The target is a bacterial RES domain-containing protein. Its binding site is a largely nonpolar helical surface bordered by loops and strand edges, and the binder is a 73-residue minibinder that meets it mainly with two helices.

Target sequence: MFAWRLASGRYPPLTGEGARLVGGRWNSPGRPLVYASESLALCLAECLVHVTGSLPKDYAAFKIEIRDDDIEELRLKKLKAEWEHDLVRTRTIGDEWLIKERSLALIVPSAVLPDSRNILINPQHPGAARLRVVSQQPFTFDSRLRPVR

Starting binder: MLKNLTPEQAQILYNGVKQLMEMGLPEDYKVIKVYSAILIKENEGEDPKLSPSQVEEVKRLYKEVEDILEASQ

The two are predicted to dock like this:
Amino acid sequence: MFAWRLASGRYPPLTGEGARLVGGRWNSPGRPLVYASESLALCLAECLVHVTGSLPKDYAAFKIEIRDDDIEELRLKKLKAEWEHDLVRTRTIGDEWLIKERSLALIVPSAVLPDSRNILINPQHPGAARLRVVSQQPFTFDSRLRPVR
Amino acid sequence: MLKNLTPEQAQILYNGVKQLMEMGLPEDYKVIKVYSAILIKENEGEDPKLSPSQVEEVKRLYKEVEDILEASQ
């Protein structure tokens, strides 16, 4: 399958360094994790959460190929109601999956669009060498939205 | 999050929808339809976040995506 990541084009897209430093919905700080989405359009919604008028102009859309055999899926129905507000629980799930190295990738529901899916990629999994970035395209936000000091 | 957009968020989403349409990825169209509907709805009130011409373009894009999705069924 293909996954999309929308991020700065100045850095390698598969390091998971941002999530290692500050954590995310599915990981505590300390372990790298790559956050990707099933569509580029979903990536855009995830970027809106960080809008302070300071988005870098060097963003790119990265298309990542992941073998179907490398993917585990966490179905929405296996989560309790209001799961999107329970970061302790979602981080516990993600941290356990990372620590146990159960799979290279994990499909999870999106908290932003629950009918859509995000893809988590463990860059420290033994299978990480099978990942392929198959394309990289500039993605431009309006330059008027850049920070003005 | 996709509710009660700030004016800045609305402009970013509008510009992002336009770029997503230019890229033409088939997996994006269902989501672009959702975003277009949100932008239309957020601008029906007394405090619009897009210009009238931007709203008209979003309505055109919504219809275009709807036609694409129906043709692919």
């Amino acid at each position: 399958m293909f996954a999309w990541r929308l991020a700065s084009g100045r850095y390698p897209p598969l390091t998971g360094e941002g999530a290692r430093l500050v954590g995310g919905r599915w990981n505590s700080p300390g372990r790298p994790l790559v956050y990707a989405s099933e569509s580029l359009a979903l990536c855009l919604a995830e970027c809106l959460v960080h809008v302070t008028g300071s988005l870098p102009k060097d963003y790119a859309a990265f298309k990542i190929e992941i073998r179907d055999d490398d993917i585990e899926e966490l179905r929405l129905k296996k989560l309790k109601a209001e799961w999107e507000h329970d970061l302790v629980r979602t981080r516990t799930i993600g941290d356990e999956w990372l620590i146990k190295e159960r799979s290279l990738a994990l499909i999870v529901p999106s908290a932003v669009l629950p009918d859509s899916r995000n893809i988590l990629i463990n860059p420290q999994h033994p299978g990480a060498a099978r990942l392929r970035v198959v394309s990289q395209q500039p993605f431009t936000f309006d330059s008027r939205l850049r920070p003005v000091r | 999050m996709l509710k009660n957009l700030t004016p800045e968020q609305a402009q970013i989403l509008y510009n992002g929808v336009k770029q997503l349409m230019e890229m033409g990825l088939p997996e994006d169209y269902k989501v672009i339809k959702v975003y277009s509907a949100i932008l239309i709805k957020e601008n029906e009130g007394e405090d619009p976040k897009l210009s009238p011409s931007q709203v008209e373009e979003v309505k055109r894009l919504y219809k275009e995506v709807e036609d694409i999705l129906e043709a692919s069924q």

Every structure and outcome here is a computer prediction, untested by experiment. Substitutions always refer to the binder, and each variant is built on and compared with the current lead, initially the starting binder.

Q: Loop residue L25 packs against target W4 and L40, while S51 has no steady contact. Is L25I/S51Y a weaker or stronger predicted partner?

A: Stronger, the prediction suggests, and it becomes the current lead. I25 keeps both contacts, Y51 gains no steady partner, and binder E27 loses its hydrogen bond to target W4. The contacts do not explain the gain.

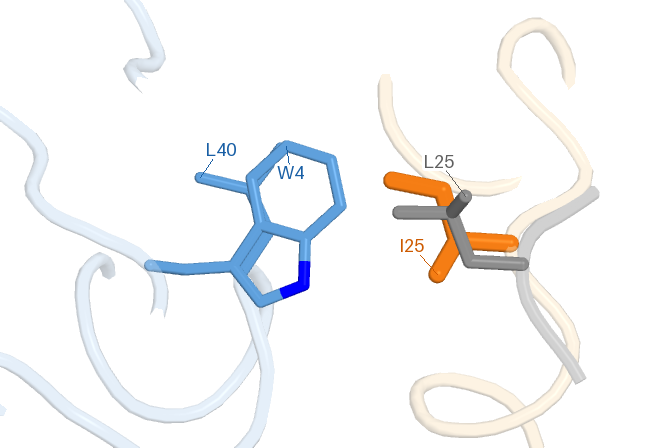
L25I beside target W4 and L40, with the old side chain gray, the new one orange and target residues blue. Here and below, any dashes link polar atoms that lie close in one sampled model; only those that persist from model to model count as bonds in the text.

Q: In the first helix, L13 rests on target L44 and L48, and K18 has no steady partner. Would L13F/K18Q hurt predicted binding?

A: Yes, it is predicted to hurt badly, and no reliable complex emerges. A rigid aromatic ring may fit poorly where leucine nestles between two other leucines.

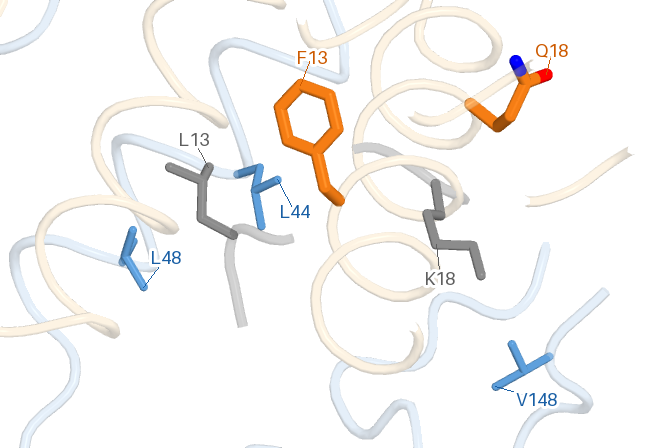
L13F/K18Q overlaid on the lead's pose, near target L44 and L48.

Q: V17 grazes target L44, and L20 packs on target L40, A41 and F139. In the second helix, Y35 touches target A41, A45 and L113 and hydrogen-bonds to the A41 backbone. What happens to predicted affinity with V17I/L20A/Y35K?

A: Predicted affinity falls steeply, and the binder's placement becomes uncertain. Alanine probably leaves a hollow, while lysine brings charge to a nonpolar patch.

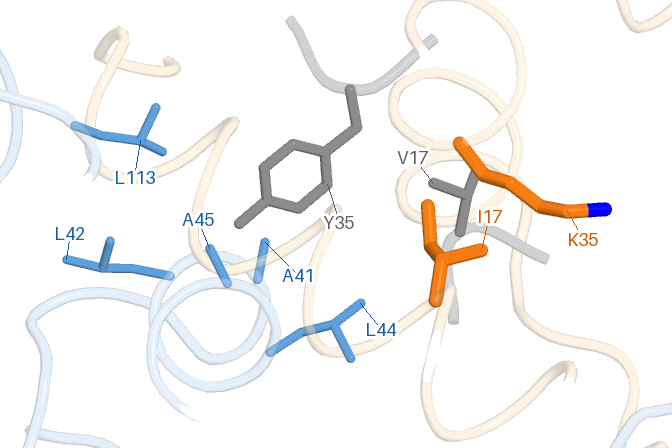
Y35K and V17I overlaid on the lead's pose, near target A41, L44 and L113.

Q: Near the binder's start, L2 touches target V112, L5 brushes target L48, and I12 sits against target L48, L55 and F141. Is L2Y/L5I/I12M a weaker or stronger predicted partner?

A: Much weaker, by the prediction. Y2 trades V112 for a hydrogen bond to the target A45 backbone, I5 loses touch, and M12 adds target V51. Binder Q9 and L13 lose packing on target L48 and L44, respectively, suggesting a less well seated first helix.

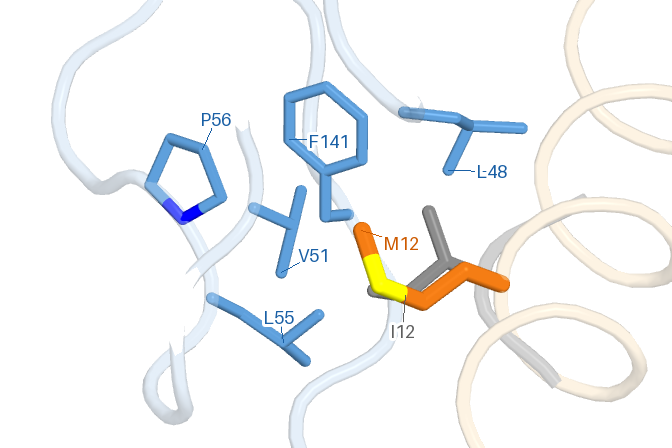
I12M among target L48, V51, L55 and F141.

Q: I25 contacts target W4 and L40. D28, in the second helix, packs on target L40 and A41 and hydrogen-bonds to their backbone. Would I25L/D28N hurt predicted binding?

A: Yes, a large loss is predicted. N28 keeps the hydrogen bonds, but both new residues lose packing on L40. Since the starting binder has L25, suspicion falls on D28N: a neutral amide may suit these backbone groups less than a carboxylate.

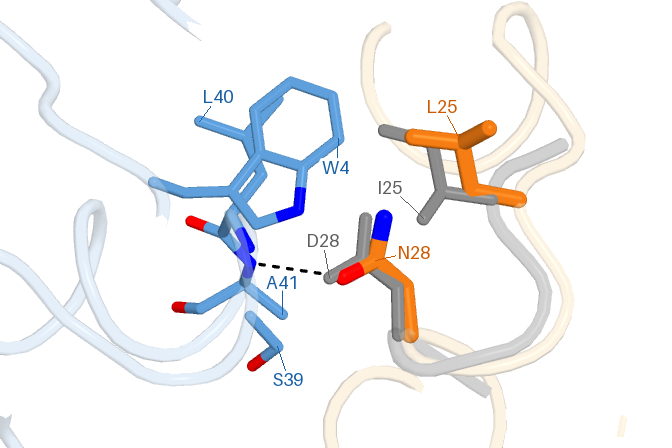
D28N and I25L beside target W4, L40 and A41.

Q: Q11 has no steady contact, L13 lies on target L44 and L48, and Q19 touches target F139 and hydrogen-bonds to the target T140 backbone. What happens to predicted affinity with Q11N/L13I/Q19H?

A: It drops sharply in the model, which finds no dependable arrangement. Isoleucine branches closer to the helix than leucine, and histidine may miss glutamine's hydrogen bond.

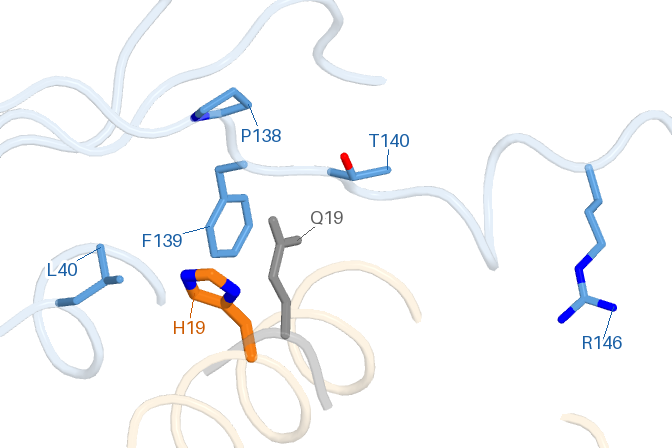
Q19H near target P138, F139 and T140.

Q: L2 touches target V112, D28 bonds to the backbone of target L40 and A41, and Y35 covers target A41, A45 and L113. Is L2T/D28Y/Y35M a weaker or stronger predicted partner?

A: Far weaker, it appears, with no convincing pose. A bulky tyrosine probably cannot reproduce aspartate's short reach to the backbone, though the other substitutions may contribute.

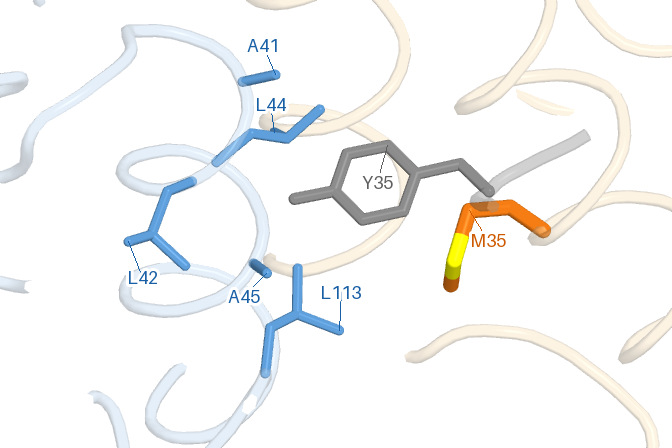
Y35M overlaid on the lead's pose, near target A41, A45 and L113.

Q: L20 packs on target L40, A41 and F139, while E27 only skims target E38 and S39. Would L20I/E27Q hurt predicted binding?

A: Yes, it is expected to hurt considerably. I20 keeps those contacts and adds target L44, and Q27 remains peripheral. Binder M23 loses target F139, hinting at disturbed packing, but the contacts explain little of so large a loss.

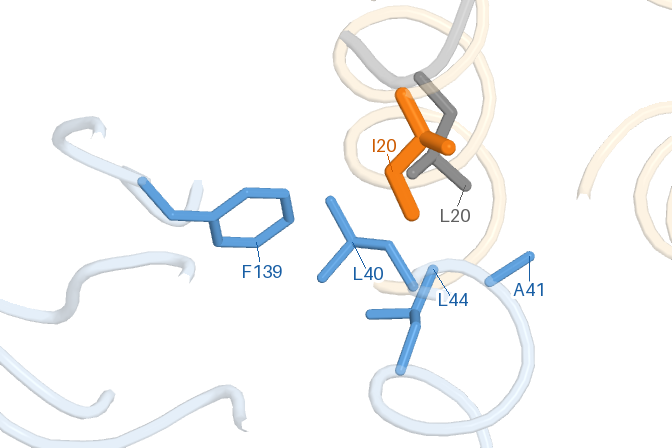
L20I among target L40, A41, L44 and F139.

Q: I12 contacts target L48, L55 and F141, and L13 contacts target L44 and L48. What happens to predicted affinity with I12P/L13Y?

A: Computed affinity falls a long way. P12 loses F141, Y13 loses L44, and binder Q9, L20 and Y35 also shed contacts. Proline lacks the backbone NH a helix needs, so it may distort this stretch.

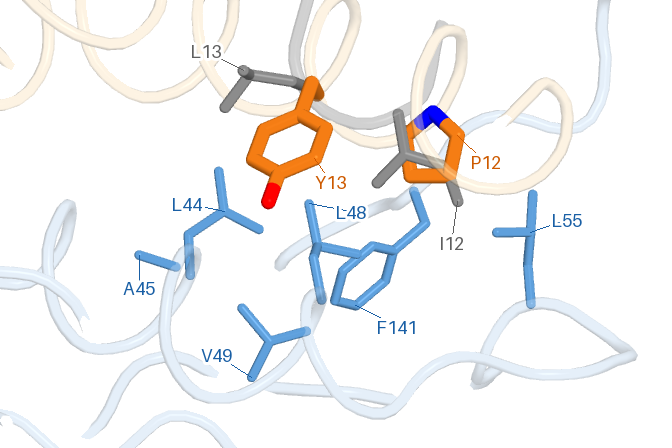
I12P/L13Y near target L44, L48, L55 and F141.

Q: N15, in the first helix, hydrogen-bonds to target S143, and I25 lies against target W4 and L40. Is N15R/I25D a weaker or stronger predicted partner?

A: Substantially weaker, the model indicates. R15 reaches target L55, F141 and the D142 backbone, but D25 scarcely meets W4, and binder Q19 loses its bond to target T140. Replacing nonpolar packing with a charge at 25 plausibly outweighs arginine's new contacts.

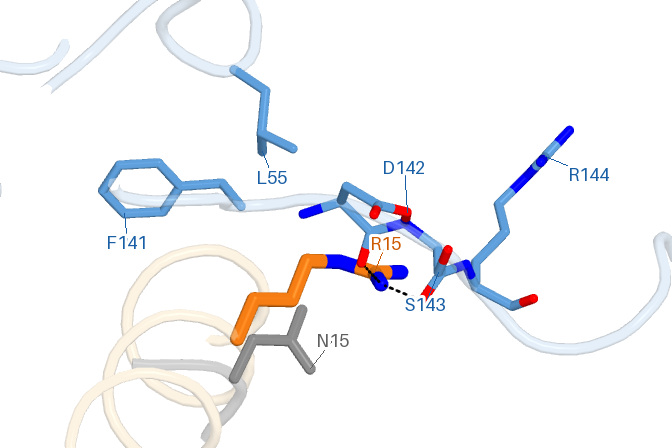
N15R near target L55, F141, D142 and S143.

Q: I12 touches target L48, L55 and F141, M23 touches target L40, Q137 and F139, and I25 touches target W4 and L40. Would I12Q/M23R/I25N hurt predicted binding?

A: Yes, severe harm is predicted, and no trustworthy complex forms. Three greasy side chains become polar or charged, probably removing much of the benefit of burying this surface.

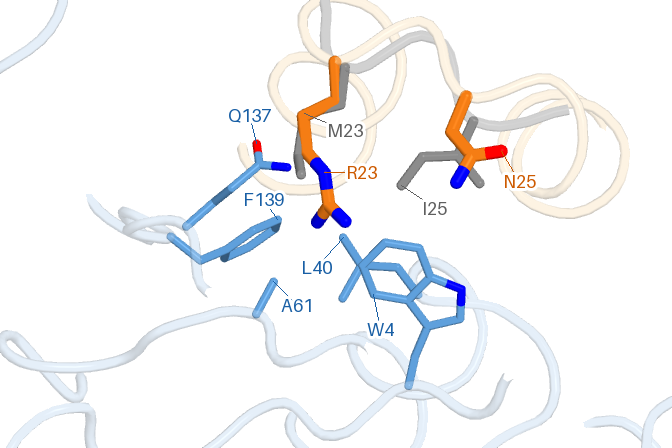
M23R and I25N overlaid on the lead's pose, near target W4, L40 and F139.

Q: L20 sits against target L40, A41 and F139, and E22 forms a salt bridge with target R146. What happens to predicted affinity with L20N/E22Y?

A: Predicted affinity plunges, leaving the pose unresolved. Asparagine's amide likely finds few partners among these nonpolar side chains, and tyrosine cannot supply the salt bridge.

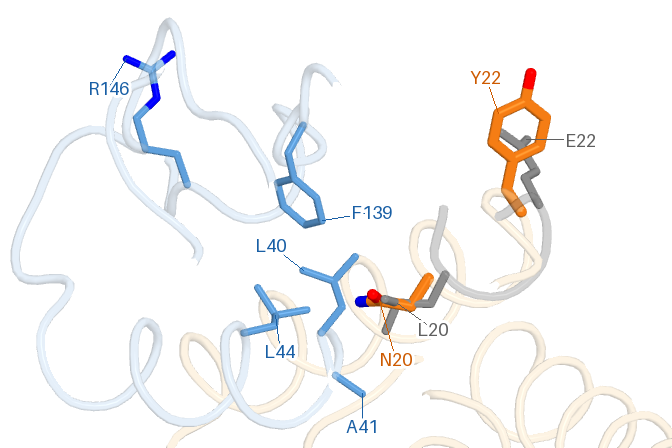
L20N/E22Y near target L40, A41, F139 and R146.

Q: L2 packs on target V112, and V34, in the second helix, just reaches target L113. Is L2V/V34A a weaker or stronger predicted partner?

A: Much weaker, it appears. V2 only brushes target A45, L48 and V112, A34 has no steady contact, and binder L13 loses target L44. Shortening both side chains may loosen the interface's edge.

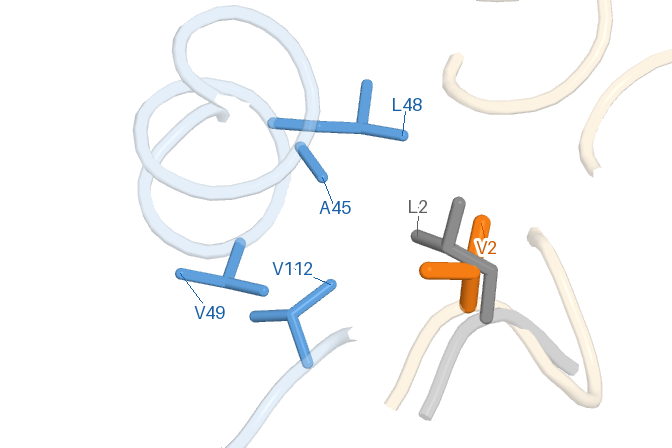
L2V near target A45, L48 and V112.

Q: M23 contacts target L40, Q137 and F139, E27 grazes target E38 and S39, and D28 bonds to the backbone of target L40 and A41. Would M23V/E27L/D28E hurt predicted binding?

A: Yes, it is predicted to hurt greatly, with no credible pose. Valine may fall short of methionine's reach, while glutamate may keep the charge but overshoot the backbone.

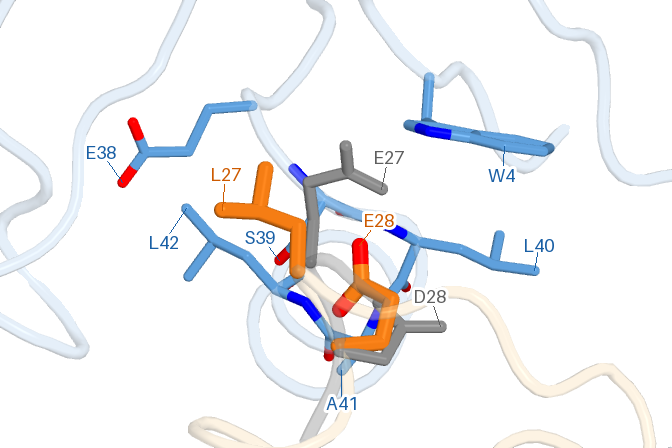
D28E and E27L overlaid on the lead's pose, near target S39, L40 and A41.

Q: E22 pairs with target R146, I25 packs on target W4 and L40, and V31, in the second helix, touches target A41. What happens to predicted affinity with E22K/I25L/V31D?

A: Predicted affinity rises, making this the current lead. K22 gives up the salt bridge, which seems dispensable, while L25 and D31 keep their predecessors' contacts. Binder L20 gains target L44, and N15 gains target F141. Aspartate may suit the nearby target S39 and S116, but no substitution can be credited alone.

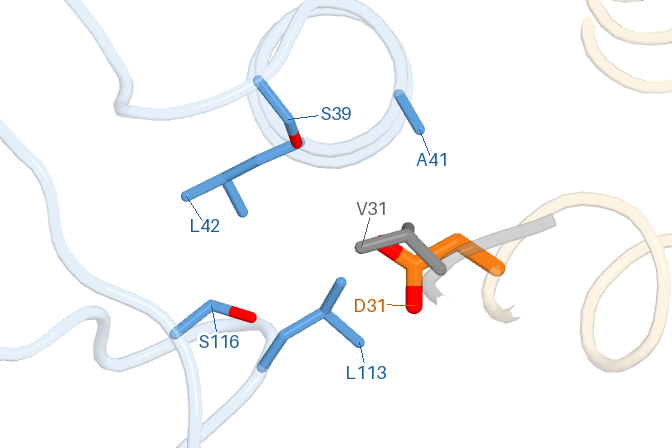
V31D near target S39, A41, L113 and S116.

Q: L20 now contacts target L40, A41, L44 and F139, and D31 touches target A41. Is L20K/D31E a weaker or stronger predicted partner?

A: Far weaker in the prediction, which cannot place the binder reliably. Burying lysine's charge in this nonpolar cluster is the likeliest cost.

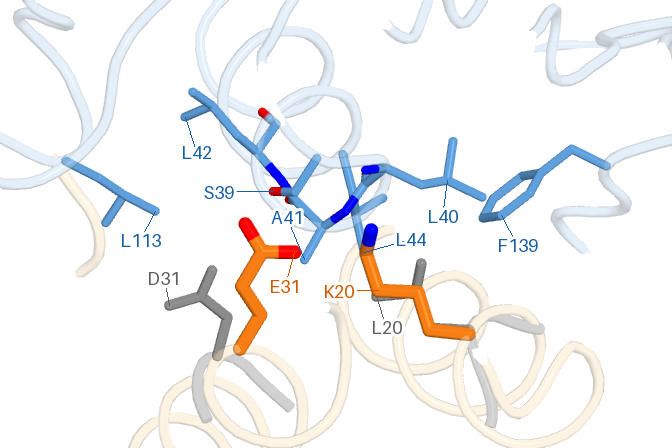
L20K/D31E overlaid on the lead's pose, near target L40, A41, L44 and F139.

Q: E27 lightly touches target W4 and S39, and loop residue Y51 brushes target P147. Would E27I/Y51D hurt predicted binding?

A: Yes, a major loss is predicted, with no settled pose. Such faint contacts do not readily explain it.

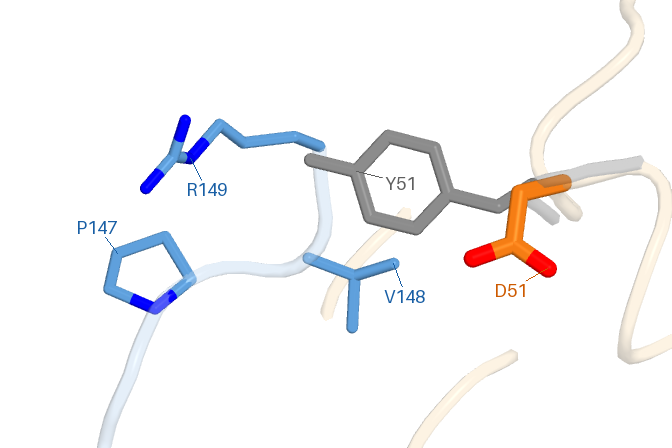
Y51D overlaid on the lead's pose, near target P147, V148 and R149.

Q: Y35 packs on target A41, L44 and L113 and hydrogen-bonds to the A41 backbone, while S36 has no steady contact. What happens to predicted affinity with Y35L/S36L?

A: Modelled affinity rises, and this variant becomes the current lead. L35 keeps A41 and L113 without the hydrogen bond, and L36 has no steady target contact. Binder L2 gains target L48, and E27 bonds to target W4 again. Leucine may fit more easily at 35, or steady the helix at 36.

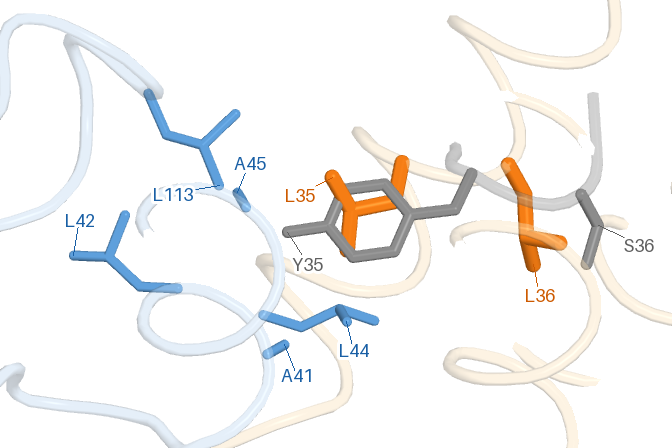
Y35L/S36L near target A41, L44 and L113.

Q: G16, in the first helix, barely reaches target L44 and F139, and D28 bonds to the backbone of target L40 and A41. Is G16F/D28M a weaker or stronger predicted partner?

A: Much weaker, it appears. F16 packs on L44 and F139, and M28 on target W4 and L40, but the backbone hydrogen bonds vanish. Binder L2 and Q9 lose packing on target L48, suggesting that the added bulk also displaces the helix.

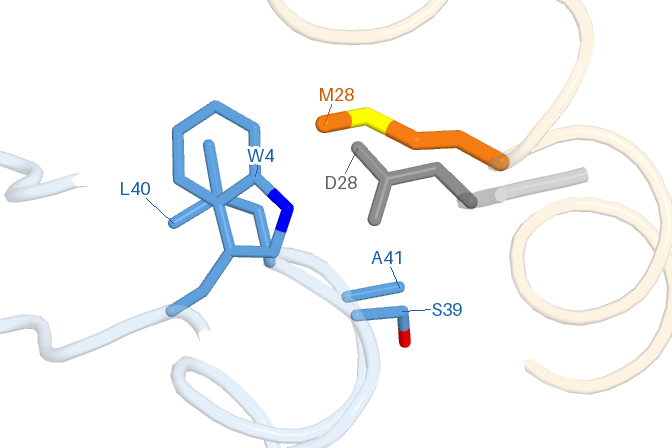
D28M beside target W4, L40 and A41.

The best design overall is the Y35L/S36L variant, which carries E22K/V31D/Y35L/S36L/S51Y relative to the start. It is predicted to bind far better than the starting binder, with a confidently modelled interface.

Final binder: MLKNLTPEQAQILYNGVKQLMKMGLPEDYKDIKVLLAILIKENEGEDPKLYPSQVEEVKRLYKEVEDILEASQ

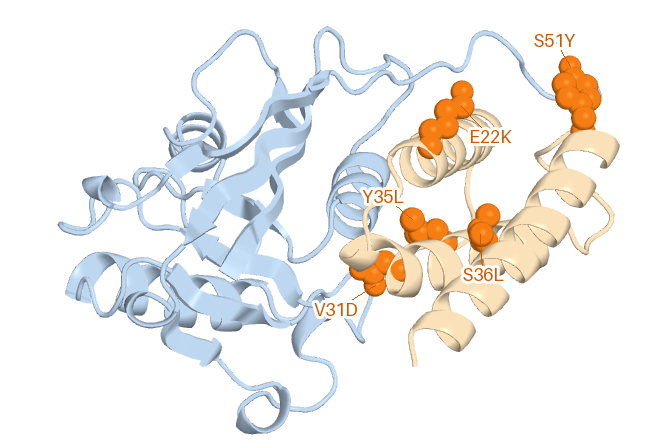
The final complex, with the target pale blue, the binder pale orange and side chains that differ from the start as orange spheres.

The predictions favor a closely fitted nonpolar core, although substitutions always came in groups, so individual preferences remain inferences. Binder I12 and L13 cover target L44, L48, V51, L55 and F141, while L20 and M23 cover target L40 and F139. Leucine or isoleucine at binder position 25 meets target W4 and L40, L35 meets target A41 and L113, and L2 meets target A45, L48 and V112.

Around that core, they favor polar side chains that reach the target's backbone: binder D28 to L40 and A41, Q19 to P138 and T140, Q9 to L48, and N15 to D142. In the final model, binder D31 also hydrogen-bonds to target S39 and S116 despite the like charge of nearby target E38, which pairs with binder K30. Binder Y51 rests on target R146 and P147.

The predictions argue against polar or charged groups at binder positions 12, 20, 23 and 25, proline in the first helix, aromatic rings at 13, and replacing D28, even with its close relatives. Added contacts alone are a poor guide, since several variants gain some and still fare far worse.